# Mutating a nanobody against a polyketide cyclase / dehydrase and lipid transport protein

The target is a polyketide cyclase / dehydrase and lipid transport protein, or possibly one domain of it: MKKISISFELPTVSMPHKIWPYFTDFSLRKLWETDLEEFTITGEMKSGVNGLFKLENMPAMKVVLSTVLINRELTERFDIPDIGALFFSHQIIEYSDNKYAIKAVIELEPTVELSNKVCYDFLKNISNDIIDKAFLLKELVEK

The starting binder is a nanobody (VHH): QVQLQESGGGLVQAGGSLRLSCAASGNTLRTYFMGWYRQAPGKEREFVAAILWGGATLYADSVKGRFTISRDNAKNTVYLQMNSLKPEDTAVYYCASLNEGYWGQGTQVTVSS

Co-folded model of the target and the binder:
Amino acid sequence: MKKISISFELPTVSMPHKIWPYFTDFSLRKLWETDLEEFTITGEMKSGVNGLFKLENMPAMKVVLSTVLINRELTERFDIPDIGALFFSHQIIEYSDNKYAIKAVIELEPTVELSNKVCYDFLKNISNDIIDKAFLLKELVEK
Amino acid sequence: QVQLQESGGGLVQAGGSLRLSCAASGNTLRTYFMGWYRQAPGKEREFVAAILWGGATLYADSVKGRFTISRDNAKNTVYLQMNSLKPEDTAVYYCASLNEGYWGQGTQVTVSS
Repeated sequence: MKKISISFELPTVSMPHKIWPYFTDFSLRKLWETDLEEFTITGEMKSGVNGLFKLENMPAMKVVLSTVLINRELTERFDIPDIGALFFSHQIIEYSDNKYAIKAVIELEPTVELSNKVCYDFLKNISNDIIDKAFLLKELVEK
Repeated sequence: QVQLQESGGGLVQAGGSLRLSCAASGNTLRTYFMGWYRQAPGKEREFVAAILWGGATLYADSVKGRFTISRDNAKNTVYLQMNSLKPEDTAVYYCASLNEGYWGQGTQVTVSS
């Protein structure tokens, strides 16, 4: 199955356990995802749980937390009817010597035939907002 | 709530052009993920084109280079410009929000040879 993605990393001195609540706790997440209006789940915080995600001036969207690895990865899947799935993955990367990074991965998994150029142009256009929010997150977790 | 109304369908000869419109009422479409889908008799509904975050567009390979999705925020309307039409493009075309919110009633496009 075809998957097209863009990713970036921001180095950080902050520890994974300090960063992780900013992915999963609404009040902390809203500090860096400032247009967030709702992020609720319908069960325990674990892989496969369903939820609702709403940004300002957008419809509420059903979300599946497709990967929940505590202090490592939160991946949010949004299904786009008859097109495929869009994944936003928030990751904490550990290098050697207690060096870390905040990594974002934006991935499209189409169920229809789409050229790589079309997919890539789409991912490029949505990455600007994600990059801006990642810089806010870095500032918050390094204070 | 968003209500969607398609228009612009009709009968056209192969090689011709049509522009479909999808007007919204009840809310602005500027930040919505919007798409066009079509369904020919005896076939499943299929994706045609979408306009998503920040104006990013996606096209099915069968229409790439011939169809263009766009929007006019002042008129709260999404368009599908269809050029170089083929008999295989004959279908009912639907405008929709991409999170299964609302669908229009559809507009018939018939391409004759």

The site is largely hydrophobic, spanning the target's strands (M61, I80, I83, L86, F88), a helix (V118, F122, I126) and loops (M58, P59, P81, D82, L114). Residues are numbered sequentially along each chain, not by an antibody scheme. All structures and outcomes here are computed, so real binding may differ. Each candidate mutates the incumbent, the best binder so far.

## 1. W53F/A56S/N99D

Predicted affinity decreases, and no reliable pose emerges. In the binder's CDR2, W53 lies against target M58, M61, L86 and F88, and A56 against F122 and N125, while CDR3's N99 only grazes P81. A smaller ring and an added hydroxyl may both suit these greasy surfaces less well.

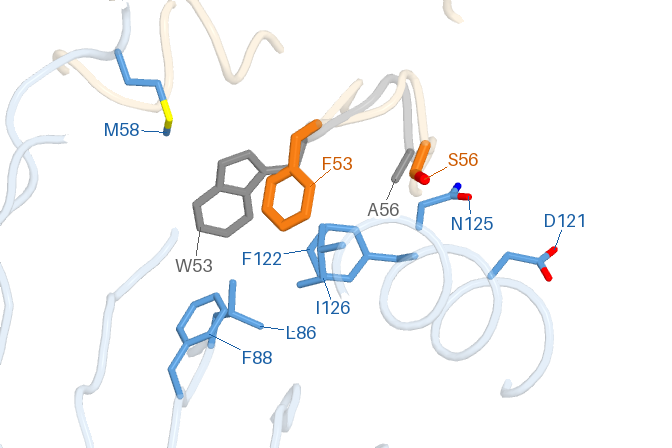
W53F/A56S overlaid on the earlier pose near target M58, L86 and F122, with old side chains gray, new ones orange and target residues blue. Dashes in these pictures mark polar contacts in a single prediction; the description keeps to bonds found in a majority of the models.

## 2. G54F/A56S/L98I

This set is predicted to weaken binding. Binder G54 has no stable contact to lose, and L98 only brushes target I80, P81 and I83. The variant's placement is uncertain, but A56S recurs, hinting that serine is unwelcome beside target F122.

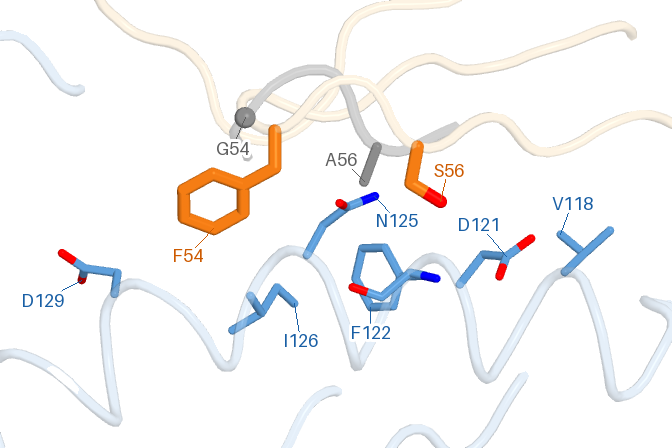
G54F/A56S near target F122, N125 and I126.

## 3. L58F/L98H

Predicted affinity drops, leaving no trustworthy binding mode. Binder L58 nestles among target I83, L114, V118 and F122, where a rigid ring may not fit. Histidine at 98 also brings polarity toward target isoleucines.

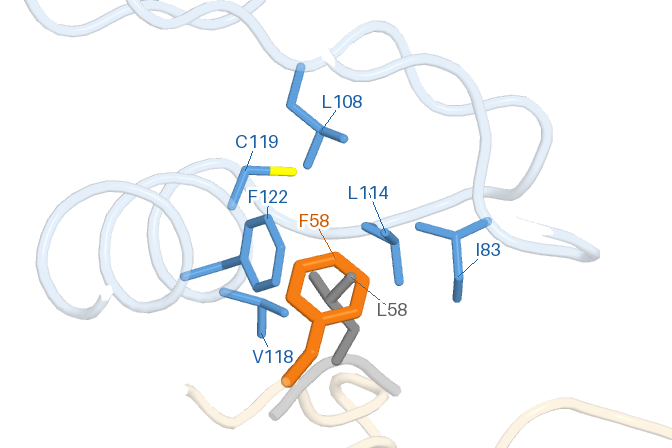
L58F among target I83, L114, V118 and F122.

## 4. Y32R/Y59L/L98K

These mutations are predicted to weaken binding, and the pose becomes uncertain. All the replaced residues are peripheral: binder Y32 skims target P59, Y59 skims L114 and V118, and L98 skims I80, P81 and I83. Adding positive charges beside nonpolar surface may be the cost.

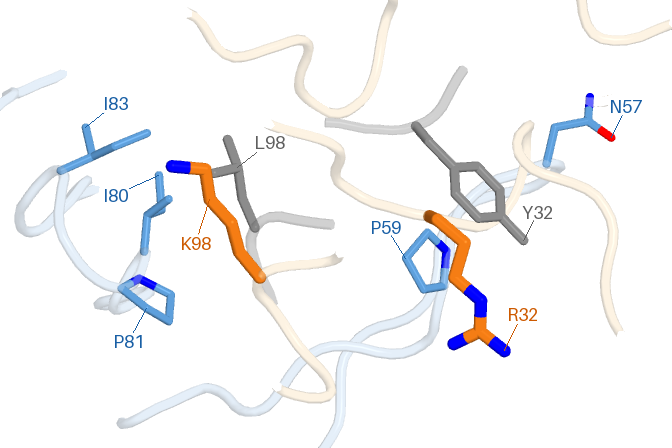
Y32R/L98K near target P59, I80 and P81.

## 5. W53K/A56Q

Predicted affinity decreases again, without a dependable complex. Lysine lacks the broad face that binder W53 offers the target's methionines and F88, while glutamine may be too long and polar for the space by target F122.

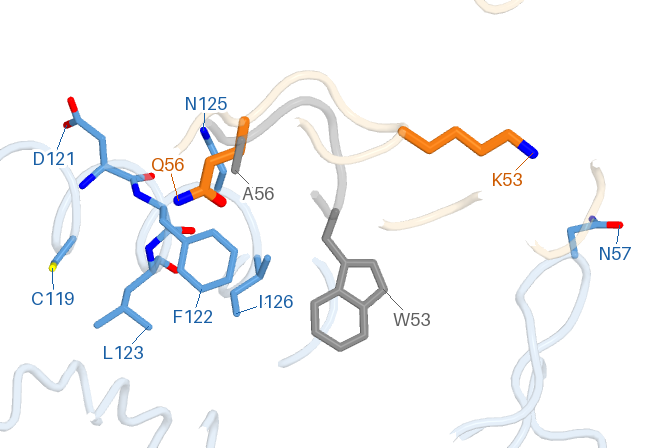
W53K/A56Q overlaid on the earlier pose near target N57, F122 and I126.

## 6. L58H/Y59K

The pair is predicted to weaken binding, and the nanobody cannot be placed with confidence. Binder Y59 makes little contact, so I suspect the polar ring replacing L58 among target I83, L114, V118 and F122.

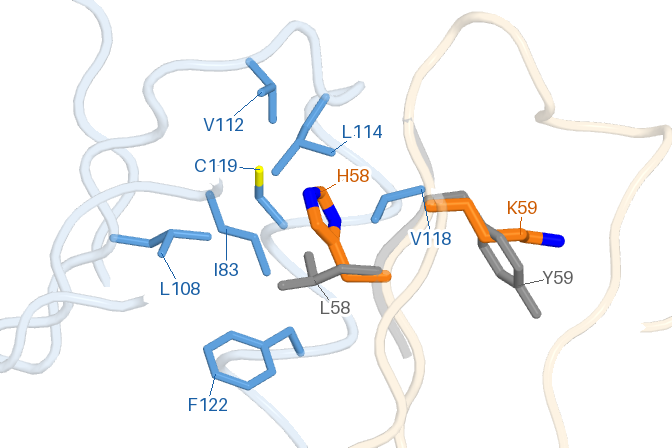
L58H/Y59K overlaid on the earlier pose near target I83, L114 and F122.

## 7. T31N/T57I

Predicted affinity is essentially unchanged. Binder position 31 shifts its glancing contact from target N57 and M58 to M58 and P59, and position 57 loses a faint touch on F122. Both look marginal, and the starting design remains the incumbent.

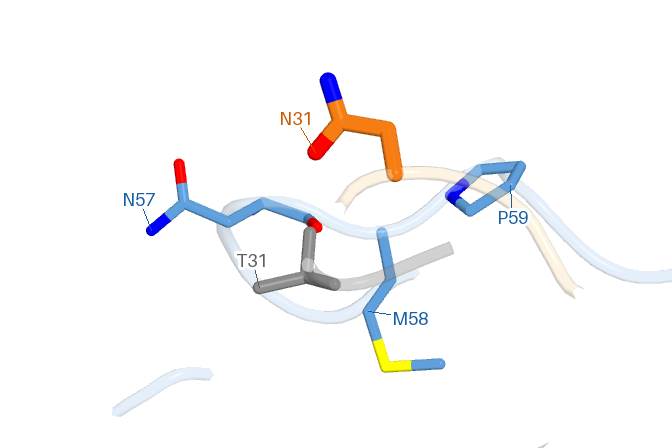
T31N beside target N57, M58 and P59.

## 8. L29I/G54Y

Predicted affinity increases sharply. Neither original residue holds a steady contact, but binder I29 now rests on target N57 and M58. Y54 reaches target L55, M58, I126 and D129 and hydrogen-bonds to D129 and K133. Binder Y32 also picks up target M58, while W53 trades it for I80.

Covering unused surface plausibly explains the gain, though the credit cannot be divided. This becomes the incumbent.

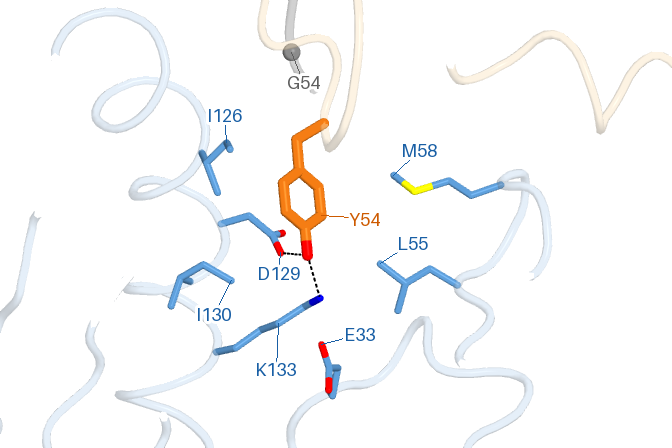
G54Y near target L55, M58, I126, D129 and K133.

## 9. Y32F/L98R/N99G

This combination is predicted to weaken binding greatly, with no credible pose. In the incumbent, binder Y32 covers target M58 and P59, L98 meets I80, and N99 meets P59 and M61. Arginine puts charge by an isoleucine and glycine removes a side chain, either of which could outweigh the modest change at 32.

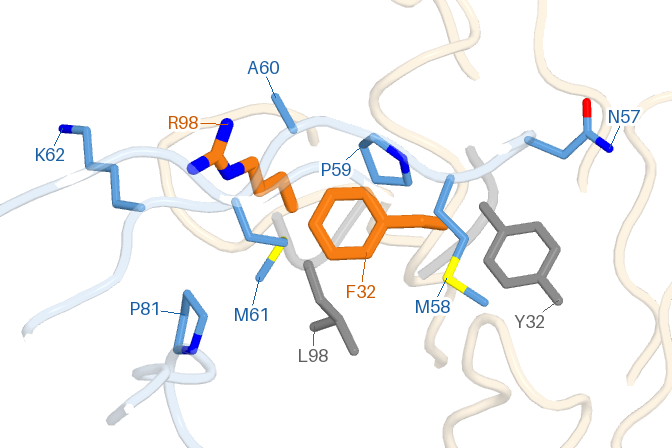
Y32F/L98R overlaid on the earlier pose near target M58, P59 and P81.

## 10. R30S/Y54L

Predicted affinity holds about level, so the incumbent stays. Binder position 30 loses a slight touch on target P59. L54 retains only packing against target D129, while binder W53 moves from target I80 to M58 and F88. The tyrosine's hydrogen bonds therefore seem dispensable, perhaps because W53 compensates.

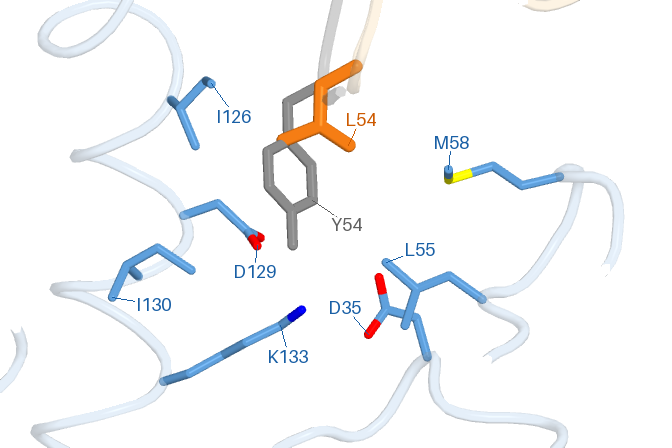
Y54L near target M58, I126, D129 and K133.

## 11. I29Y/L52H/A56G

Predicted affinity falls steeply, and the pose is unresolved. Binder L52 bridges target I80 and F122, and A56 also rests on F122, so histidine and glycine probably erode that nonpolar cover. Tyrosine may also be too bulky where I29 meets target N57 and M58.

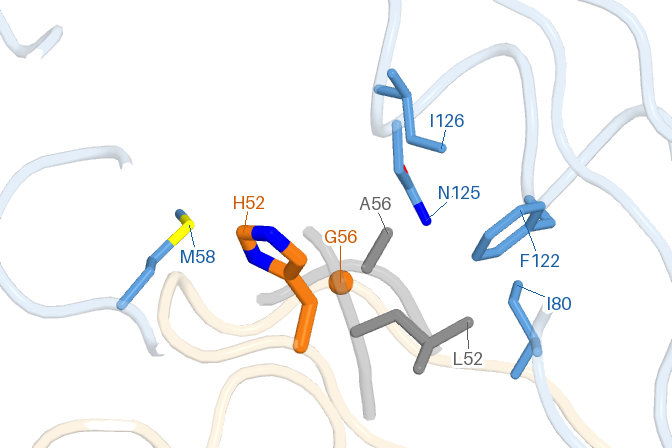
L52H/A56G overlaid on the earlier pose near target I80 and F122.

## 12. Y32V/A56G

These are predicted to weaken binding severely, leaving no clear placement. Both shrink contacting side chains: the binder's ring on target M58 and P59, and its methyl on F122. Glycine could also loosen CDR2.

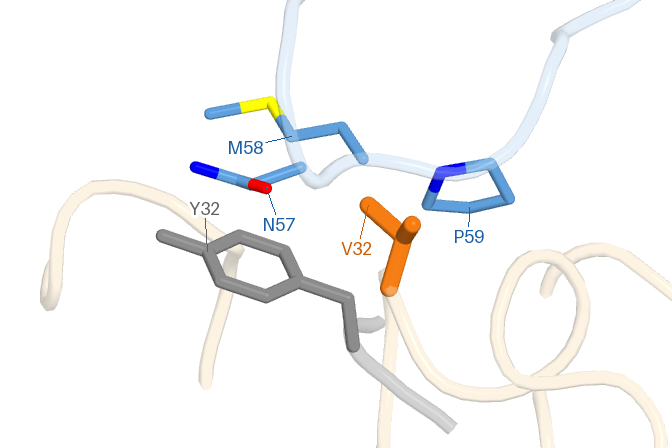
Y32V overlaid on the earlier pose near target N57, M58 and P59.

## 13. F33Y/L52F

A large decrease in predicted affinity follows, with no convincing complex. Binder F33 sits against target M58, P59 and M61, and L52 against I80 and F122. Both positions grow, so crowding is a reasonable guess.

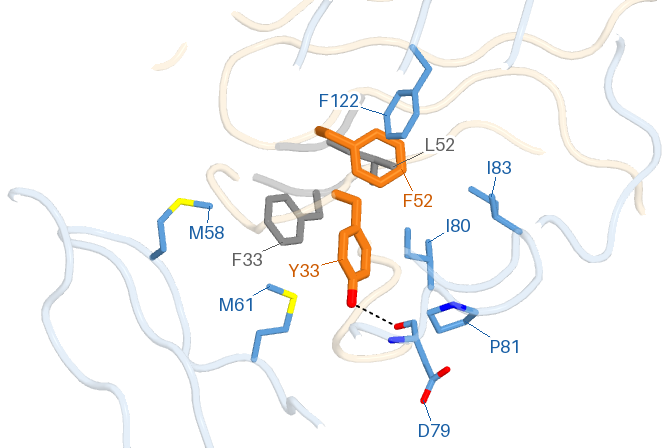
F33Y/L52F near target M58, M61, I80 and F122.

## 14. F33K/Y54L/Y59F

Predicted affinity decreases heavily, and the binding mode is undefined. Y54L is tolerated in candidate 10, and Y59F alters a residue that hardly reaches the target. That points toward F33K, which brings a charge to target M58, P59 and M61.

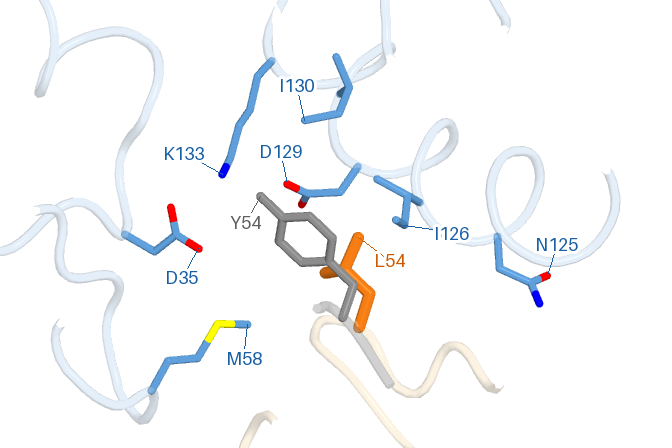
Y54L overlaid on the earlier pose near target M58, I126 and D129.

## 15. F33N/Y54F/N99D

This set is predicted to strengthen binding greatly, and it becomes the incumbent. Binder N33 contacts target I80 instead of M58, P59 and M61. F54 gives up the tyrosine's hydrogen bonds and settles on target M58, L86 and I126, while D99 only grazes M61 and P81.

In the framework, Y37 gains a hydrogen bond to target D82, and K64 meets D121. Binder Y32 loses target M58, and W53 loses L86. A smaller residue at 33 may let CDR2 reseat, though no mutation is isolated. F54 and D99 also appear in candidates 2 and 1, respectively, so context evidently matters.

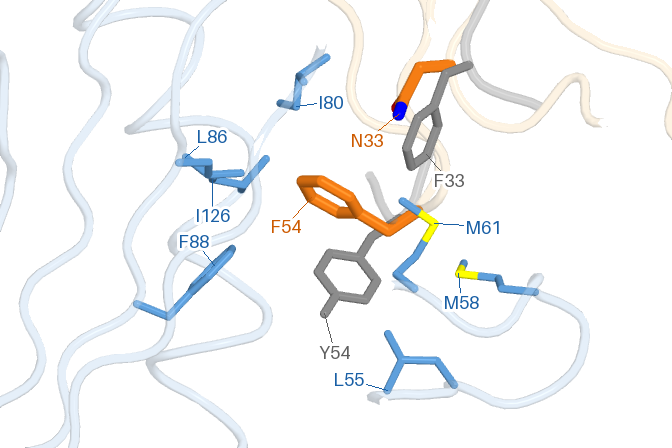
F33N/Y54F near target M58, I80, L86 and I126, with the old binder overlaid on the new pose.

## 16. F54Y/L58F/Y59W

Predicted affinity plunges, and no pose is well supported. The restored hydroxyl may suit target M58, L86 and I126 poorly in this arrangement, although tyrosine works in candidate 8. L58F again enlarges the binder's contact with target L114 and F122, and Y59W adds bulk next door.

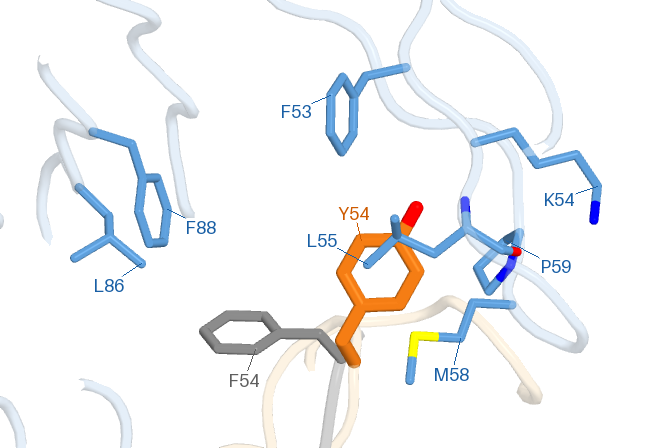
F54Y overlaid on the earlier pose near target L55, M58 and L86.

## 17. A50T/L98N

The pair is predicted to weaken binding markedly. Binder T50 presses on target I83, which alanine only brushes, and N98 swaps packing on I83 for a hydrogen bond to the P81 backbone. Binder Y37 loses its bond to target D82, and A56 leaves F122. The new contacts apparently fail to repay those losses.

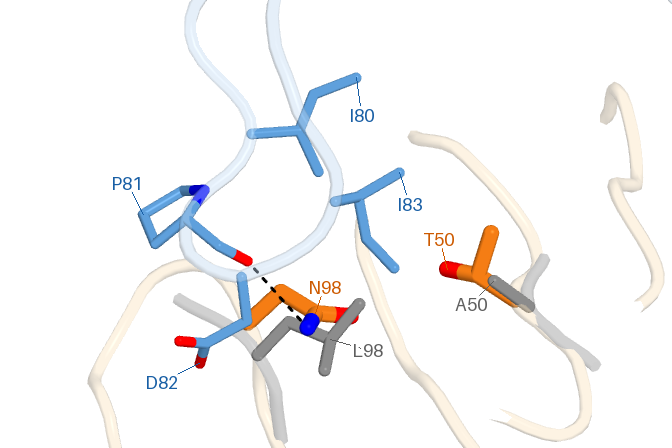
A50T/L98N near target I80, P81, D82 and I83.

## What the predictions favor

The best design is candidate 15, which carries L29I/F33N/G54F/N99D and has a confidently modelled interface and far higher predicted affinity than the start: QVQLQESGGGLVQAGGSLRLSCAASGNTIRTYNMGWYRQAPGKEREFVAAILWFGATLYADSVKGRFTISRDNAKNTVYLQMNSLKPEDTAVYYCASLDEGYWGQGTQVTVSS

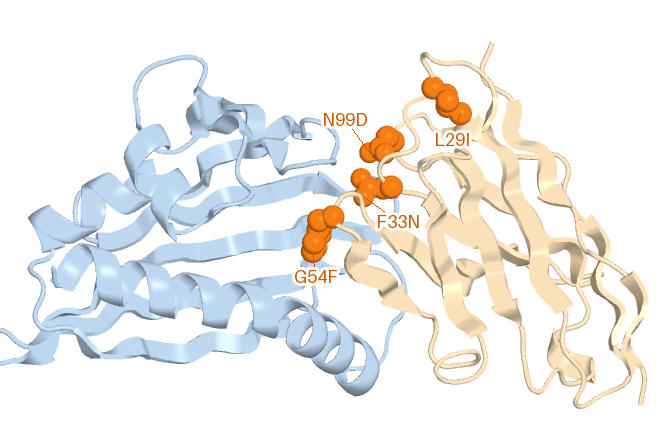
The final complex, with the target pale blue, the binder pale orange and side chains that differ from the start as orange spheres.

The predictions favor a hydrophobic CDR2 with closely matched side chains. Binder W53 covers target M61, F78 and I80, and an aromatic F54 covers M58, L86 and I126. Compact L52, A56 and L58 surround target F122.

Around that core, the favored binder has a small, neutral N33 by target I80, Y32 on P59, L98 on I83, and framework F47 on I83, V112 and L114. Binder Y37 and D61 supply hydrogen bonds to target D82 and S115, respectively, and K64 rests on D121.

Avoid rings at binder positions 52 and 58, replacements for W53 or A56, and polar or positive side chains at 98. Positions 30, 31 and 57 appear more forgiving. Since every candidate combines mutations, these single-position preferences remain inferences.